Side-chain substitutions in a minibinder against an Xre family regulator

The starting design was an 86-residue minibinder that rested two helices against its target, an Xre family transcriptional regulator from Bacillota, or possibly one domain of it.

Target sequence: MEFAQRVKEIRSKLNMSQEQLARELNISFATVNRWENGKNIPNRMAKKALYDFCKTKELEEKMIKHLLDYQNR

Starting binder sequence: SKEAIIRRILEKIREYIRTFASYVRDFPSDRDALKAAAAAADDPDDAAAADDDLDDLYNILVYQYRRKRNRISELLRLLLYVLRDD

The binder's first helix laid Tyr23 and Phe27 against target Met45, while its Asp26 and Asp30 paired with target Arg44. The second helix reached from target Arg34 to Asn26 and placed Ile60 against target Ile27, Met45 and Ala46.

All structures and outcomes here were computed, and none was tested experimentally. Each trial made one substitution in the current lead, initially the starting design, and only substitutions predicted to improve binding were carried forward.

1. The first trial put aspartate in place of binder Ser29, which hydrogen-bonded to target Arg44 from the first helix. Predicted binding was essentially unchanged. The aspartate only grazed Arg44, so a negative charge near this arginine did not yield a salt bridge.

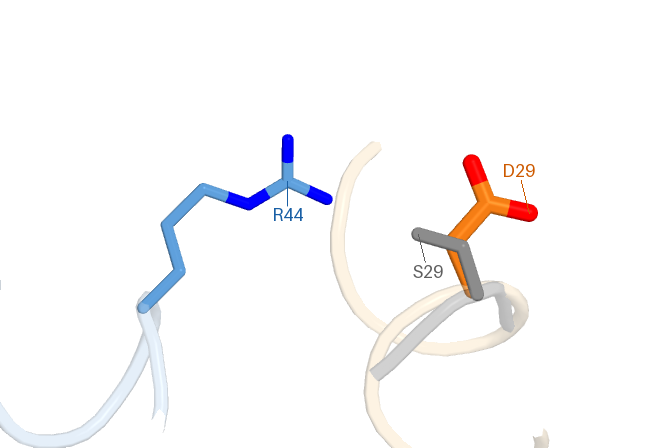
Aspartate in place of Ser29 near target Arg44, with the old side chain gray, the new one orange and target residues blue. Only one of the repeated predictions is pictured each time, with dashes for its possible hydrogen bonds; the text follows the consensus of the predictions, so the two can differ.

2. Alanine went in place of binder Thr19, a first-helix residue in marginal contact with target Asp52. The predicted effect was neutral. Alanine made no lasting contact with the target, and the threonine had probably contributed little.

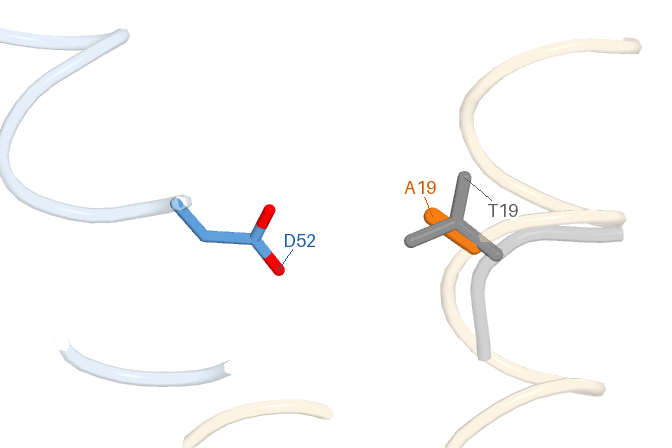
Alanine in place of Thr19, with target Asp52.

3. On the second helix, asparagine was tried in place of binder Arg67, which brushed target Thr56. The modelled interaction stayed about as strong. The shorter, uncharged side chain found no stable partner, suggesting that the arginine was doing little in this design.

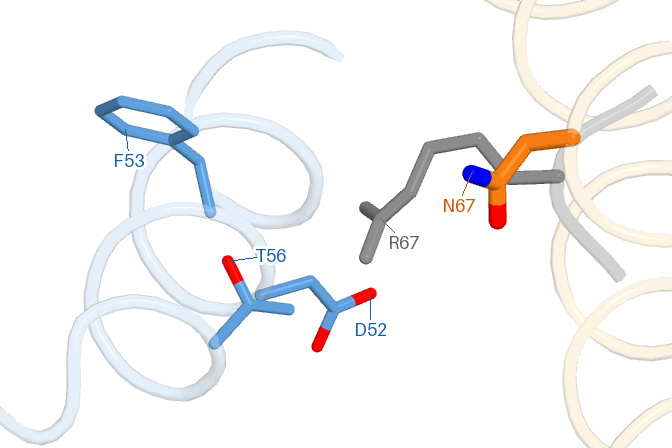
Asparagine in place of Arg67, with target Asp52, Phe53 and Thr56.

4. Tyrosine in place of binder Phe27 added a hydroxyl to the ring that lay against target Met45. There was no clear predicted gain or loss. Tyrosine kept the same contact, presumably because either aromatic ring suits methionine's nonpolar side chain.

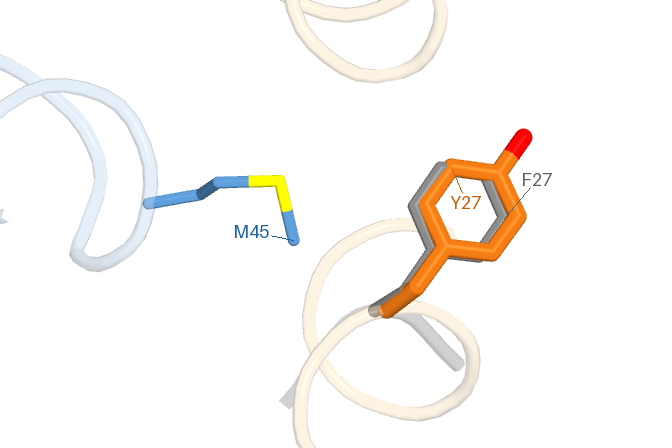
Tyrosine in place of Phe27, with target Met45.

5. Leucine was put in place of binder Tyr63, which leaned on target Asn26 from the second helix. The result was a predicted gain, and this design became the current lead. Leucine packed against target Leu25 as well as Asn26, and binder Arg67, a helical turn away, now formed a salt bridge with target Glu24 and a hydrogen bond to its backbone. The smaller nonpolar side chain may have let this end of the helix settle against the target.

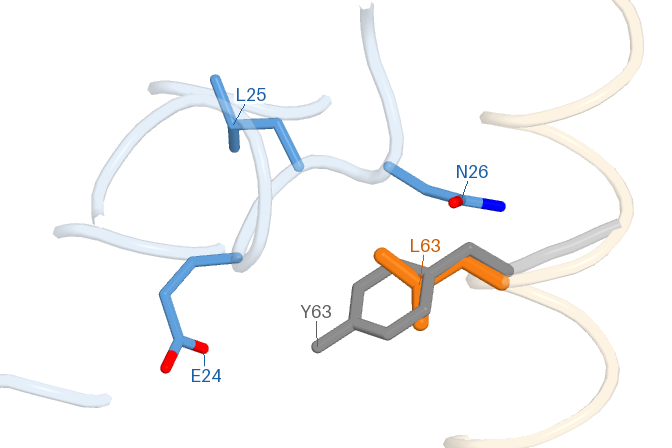
Leucine in place of Tyr63, with target Glu24, Leu25 and Asn26.

6. Tyrosine in place of binder Phe27, still resting on target Met45, was tried again with Leu63 present. Predicted binding held level. The ring again stayed against Met45, and the hydroxyl apparently added nothing in either background.

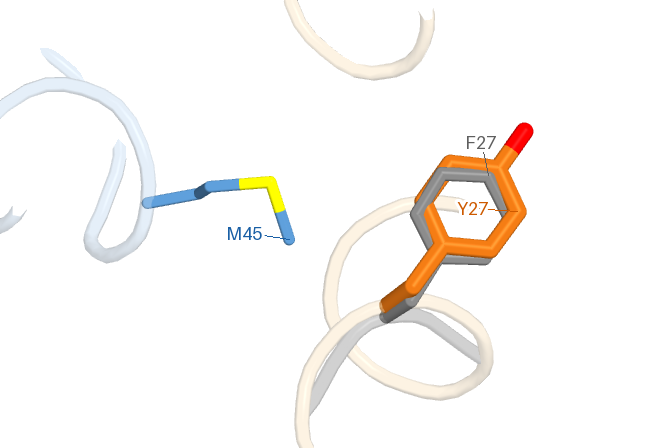
Tyrosine in place of Phe27 in the Leu63 design, with target Met45.

7. Next came phenylalanine in place of binder Leu61, a second-helix residue at the fringe of target Met45. The substitution was predicted to make little difference. Phenylalanine also only skimmed Met45, so the extra nonpolar surface seems to have gone unused.

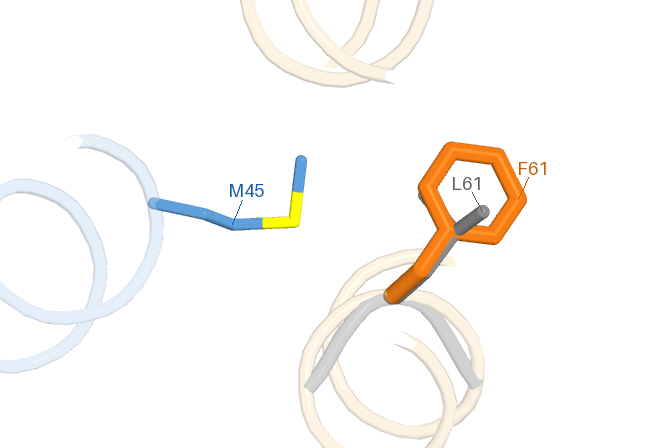
Phenylalanine in place of Leu61, with target Met45.

8. A turn earlier in that helix, tryptophan went in place of binder Leu57, which packed directly against target Met45. The predicted loss was large. Tryptophan still lay against Met45, so the contacts alone did not explain the result. Its bulky, rigid ring may have fitted poorly where several binder side chains already surrounded the methionine.

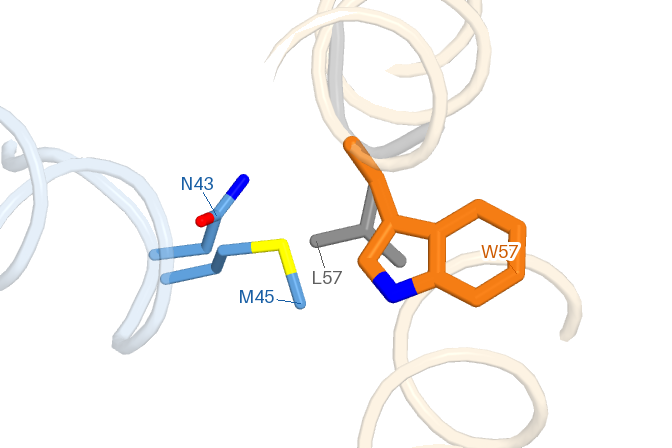
Tryptophan in place of Leu57, with target Asn43 and Met45.

9. Glutamate in place of binder Asp53 lengthened a second-helix acid that hydrogen-bonded to target Asn40. This was predicted to improve binding, and the design with Leu63 and Glu53 became the current lead. Glutamate hydrogen-bonded to target Asn43 instead and lay against target Arg73, forming a salt bridge; binder Ile60 also gained contact with target Ala49. The extra methylene probably brought the charge within reach of a partner that aspartate had missed.

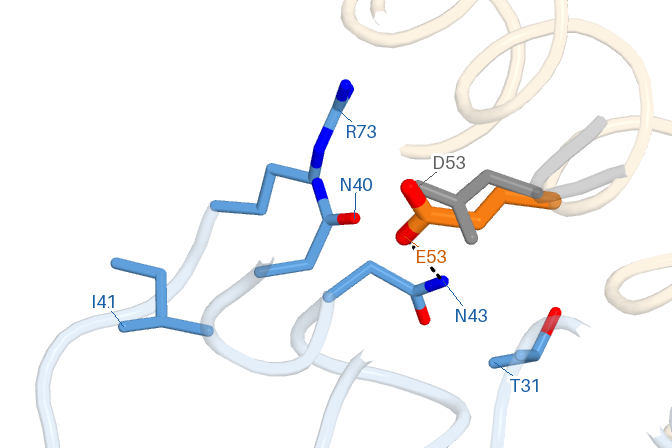
Glutamate in place of Asp53, with target Thr31, Asn40, Ile41, Asn43 and Arg73.

10. Serine was tried in place of binder Asp52, the salt-bridge partner of target Arg34. The modelled interaction became neither clearly stronger nor weaker. Serine hydrogen-bonded to target Ser28, and binder Leu34 met target Arg73, while binder Ile60 lost contact with target Ala49. Either the new contacts offset the losses or the salt bridge had been worth little.

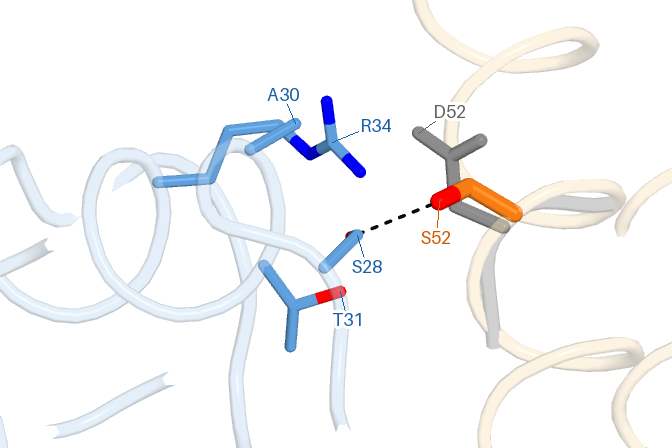
Serine in place of binder Asp52, with target Ser28, Ala30, Thr31 and Arg34.

11. Glycine went in place of binder Asn59, which packed against target Asn26 and hydrogen-bonded to it through the binder's backbone. The predicted effect was negligible. The side-chain packing disappeared, as did the contact between binder Tyr23 and target Met45, but the hydrogen bond survived. A backbone bond needs no particular side chain, which may explain the tolerance.

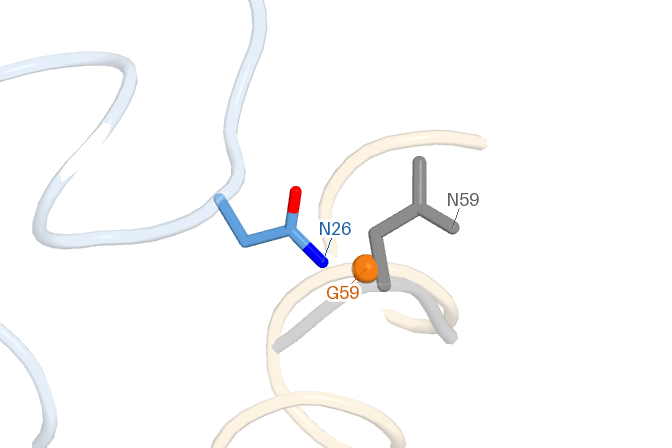
Glycine in place of Asn59, with target Asn26.

12. Glutamate in place of binder Asp52 kept the charge that paired with target Arg34 but set it on a longer side chain. Predicted binding was about the same. Glutamate lost the salt bridge and only brushed target Ser28 and Ala30, while binder Asp46 paired with Arg34 instead. Binder Leu34 and Glu53 gained contacts, and Tyr23 and Ile60 lost some. Together with the serine result, this suggested that the original salt bridge was replaceable.

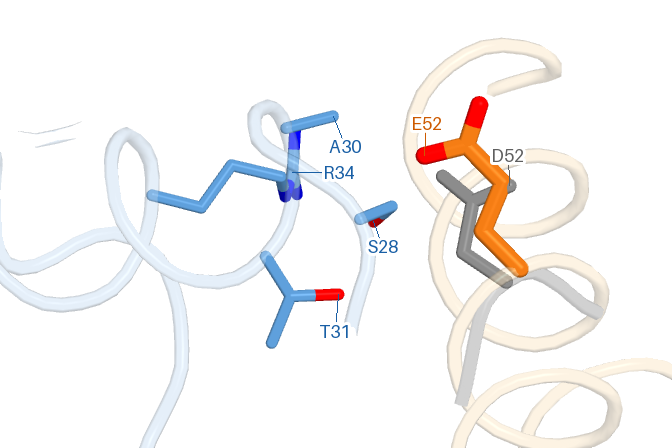
Glutamate in place of binder Asp52, with target Ser28, Ala30, Thr31 and Arg34.

13. Back on the first helix, valine was put in place of binder Asp30, which packed and formed a salt bridge with target Arg44 and hydrogen-bonded to the backbone of target Met45. No appreciable change in binding was predicted. Valine gave up both polar bonds but packed against target Asn43 and Arg44, with some contacts of binder Glu53 and Ile60 shifting too. Binder Asp26 kept its salt bridge to Arg44, perhaps making a second acid dispensable.

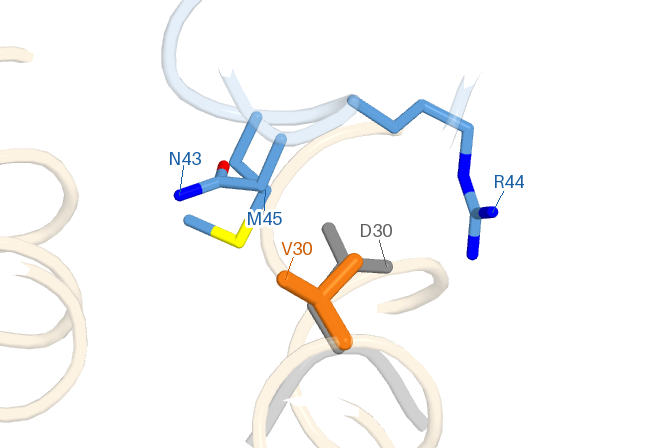
Valine in place of Asp30, with target Asn43, Arg44 and Met45.

14. Tyrosine in place of binder Asp30 set an aromatic ring where the acid had bonded to target Arg44 and the Met45 backbone. The predicted effect was strongly negative. Tyrosine packed against both residues, but binder Asp26 lost its packing and salt bridge with Arg44, and binder Ser29 lost its hydrogen bond to it. Since valine had been tolerated, the likely cause was the ring's bulk disrupting these neighbours, more than the missing charge.

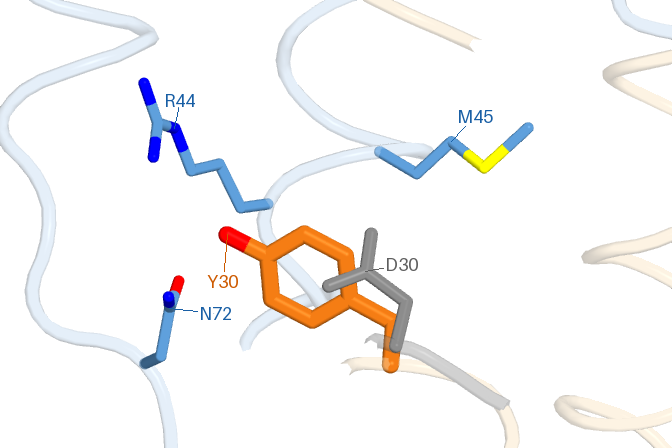
Tyrosine in place of Asp30, with target Arg44, Met45 and Asn72.

15. Glutamate went in place of binder Asp26, which lay against target Arg44 and formed salt bridges with both it and target Lys48. The modelled interaction kept roughly its strength. Glutamate preserved all these contacts, probably because the long, flexible basic side chains could accommodate either acid.

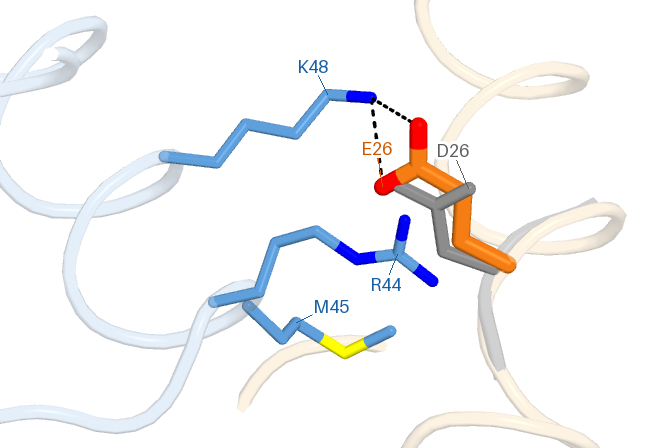
Glutamate in place of Asp26, with target Arg44, Met45 and Lys48.

16. Threonine was tried in place of binder Asp56, which packed against target Ile27 from the second helix and hydrogen-bonded to target Thr31 and the backbone of target Ser28. The substitution was predicted to impair binding severely. Threonine only grazed target Asn26 and Ile27. Binder Asp52 took over hydrogen bonds to Ser28 and Thr31 and Glu53 gained one to target Asn40, but binder Ser22, Tyr23 and Glu53 each lost other contacts. Aspartate's carboxylate, well suited to accepting bonds from a backbone amide and a hydroxyl, had probably helped hold the whole binder in position.

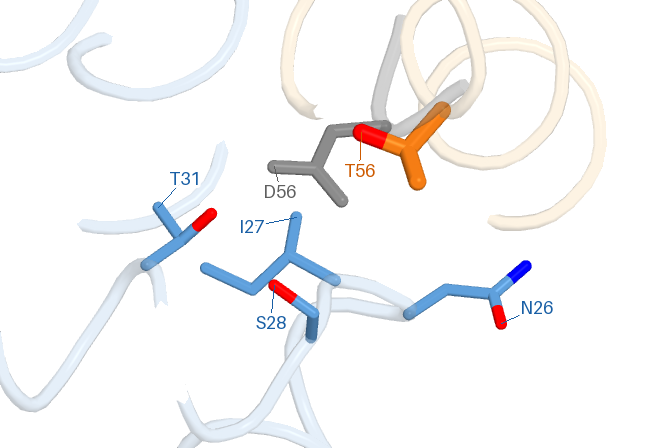
Threonine in place of Asp56, with target Asn26, Ile27, Ser28 and Thr31.

The best design overall carried leucine in place of Tyr63 and glutamate in place of Asp53. Its interface was modelled with confidence, and its predicted gain over the starting design was large.

Final binder sequence: SKEAIIRRILEKIREYIRTFASYVRDFPSDRDALKAAAAAADDPDDAAAADDELDDLYNILVLQYRRKRNRISELLRLLLYVLRDD

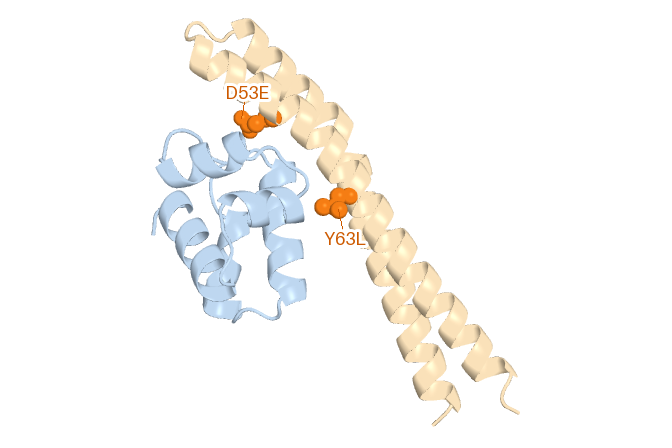
The final complex, with the target pale blue, the binder pale orange and the substituted side chains as orange spheres.

For this target, the predictions favored a nonpolar core around target Met45, supplied by binder Tyr23, Phe27, Leu57 and Ile60, although Tyr23 and Ile60 were never varied. Either phenylalanine or tyrosine served at position 27. Around that core they favored aspartate at binder position 56 to accept hydrogen bonds from target Ser28 and Thr31, glutamate at 53 to reach target Asn43 and Arg73, and leucine at 63 against target Leu25 and Asn26, with binder Arg67 pairing with target Glu24. Either acid suited binder position 26, facing target Arg44 and Lys48.

Binder positions 19, 29, 52, 59 and 61 tolerated the substitutions tried, with no predicted benefit. The predictions argued against bulky rings at positions 30 and 57, where smaller side chains sat close to target Arg44 and Met45, and against trading the carboxylate of Asp56 for threonine.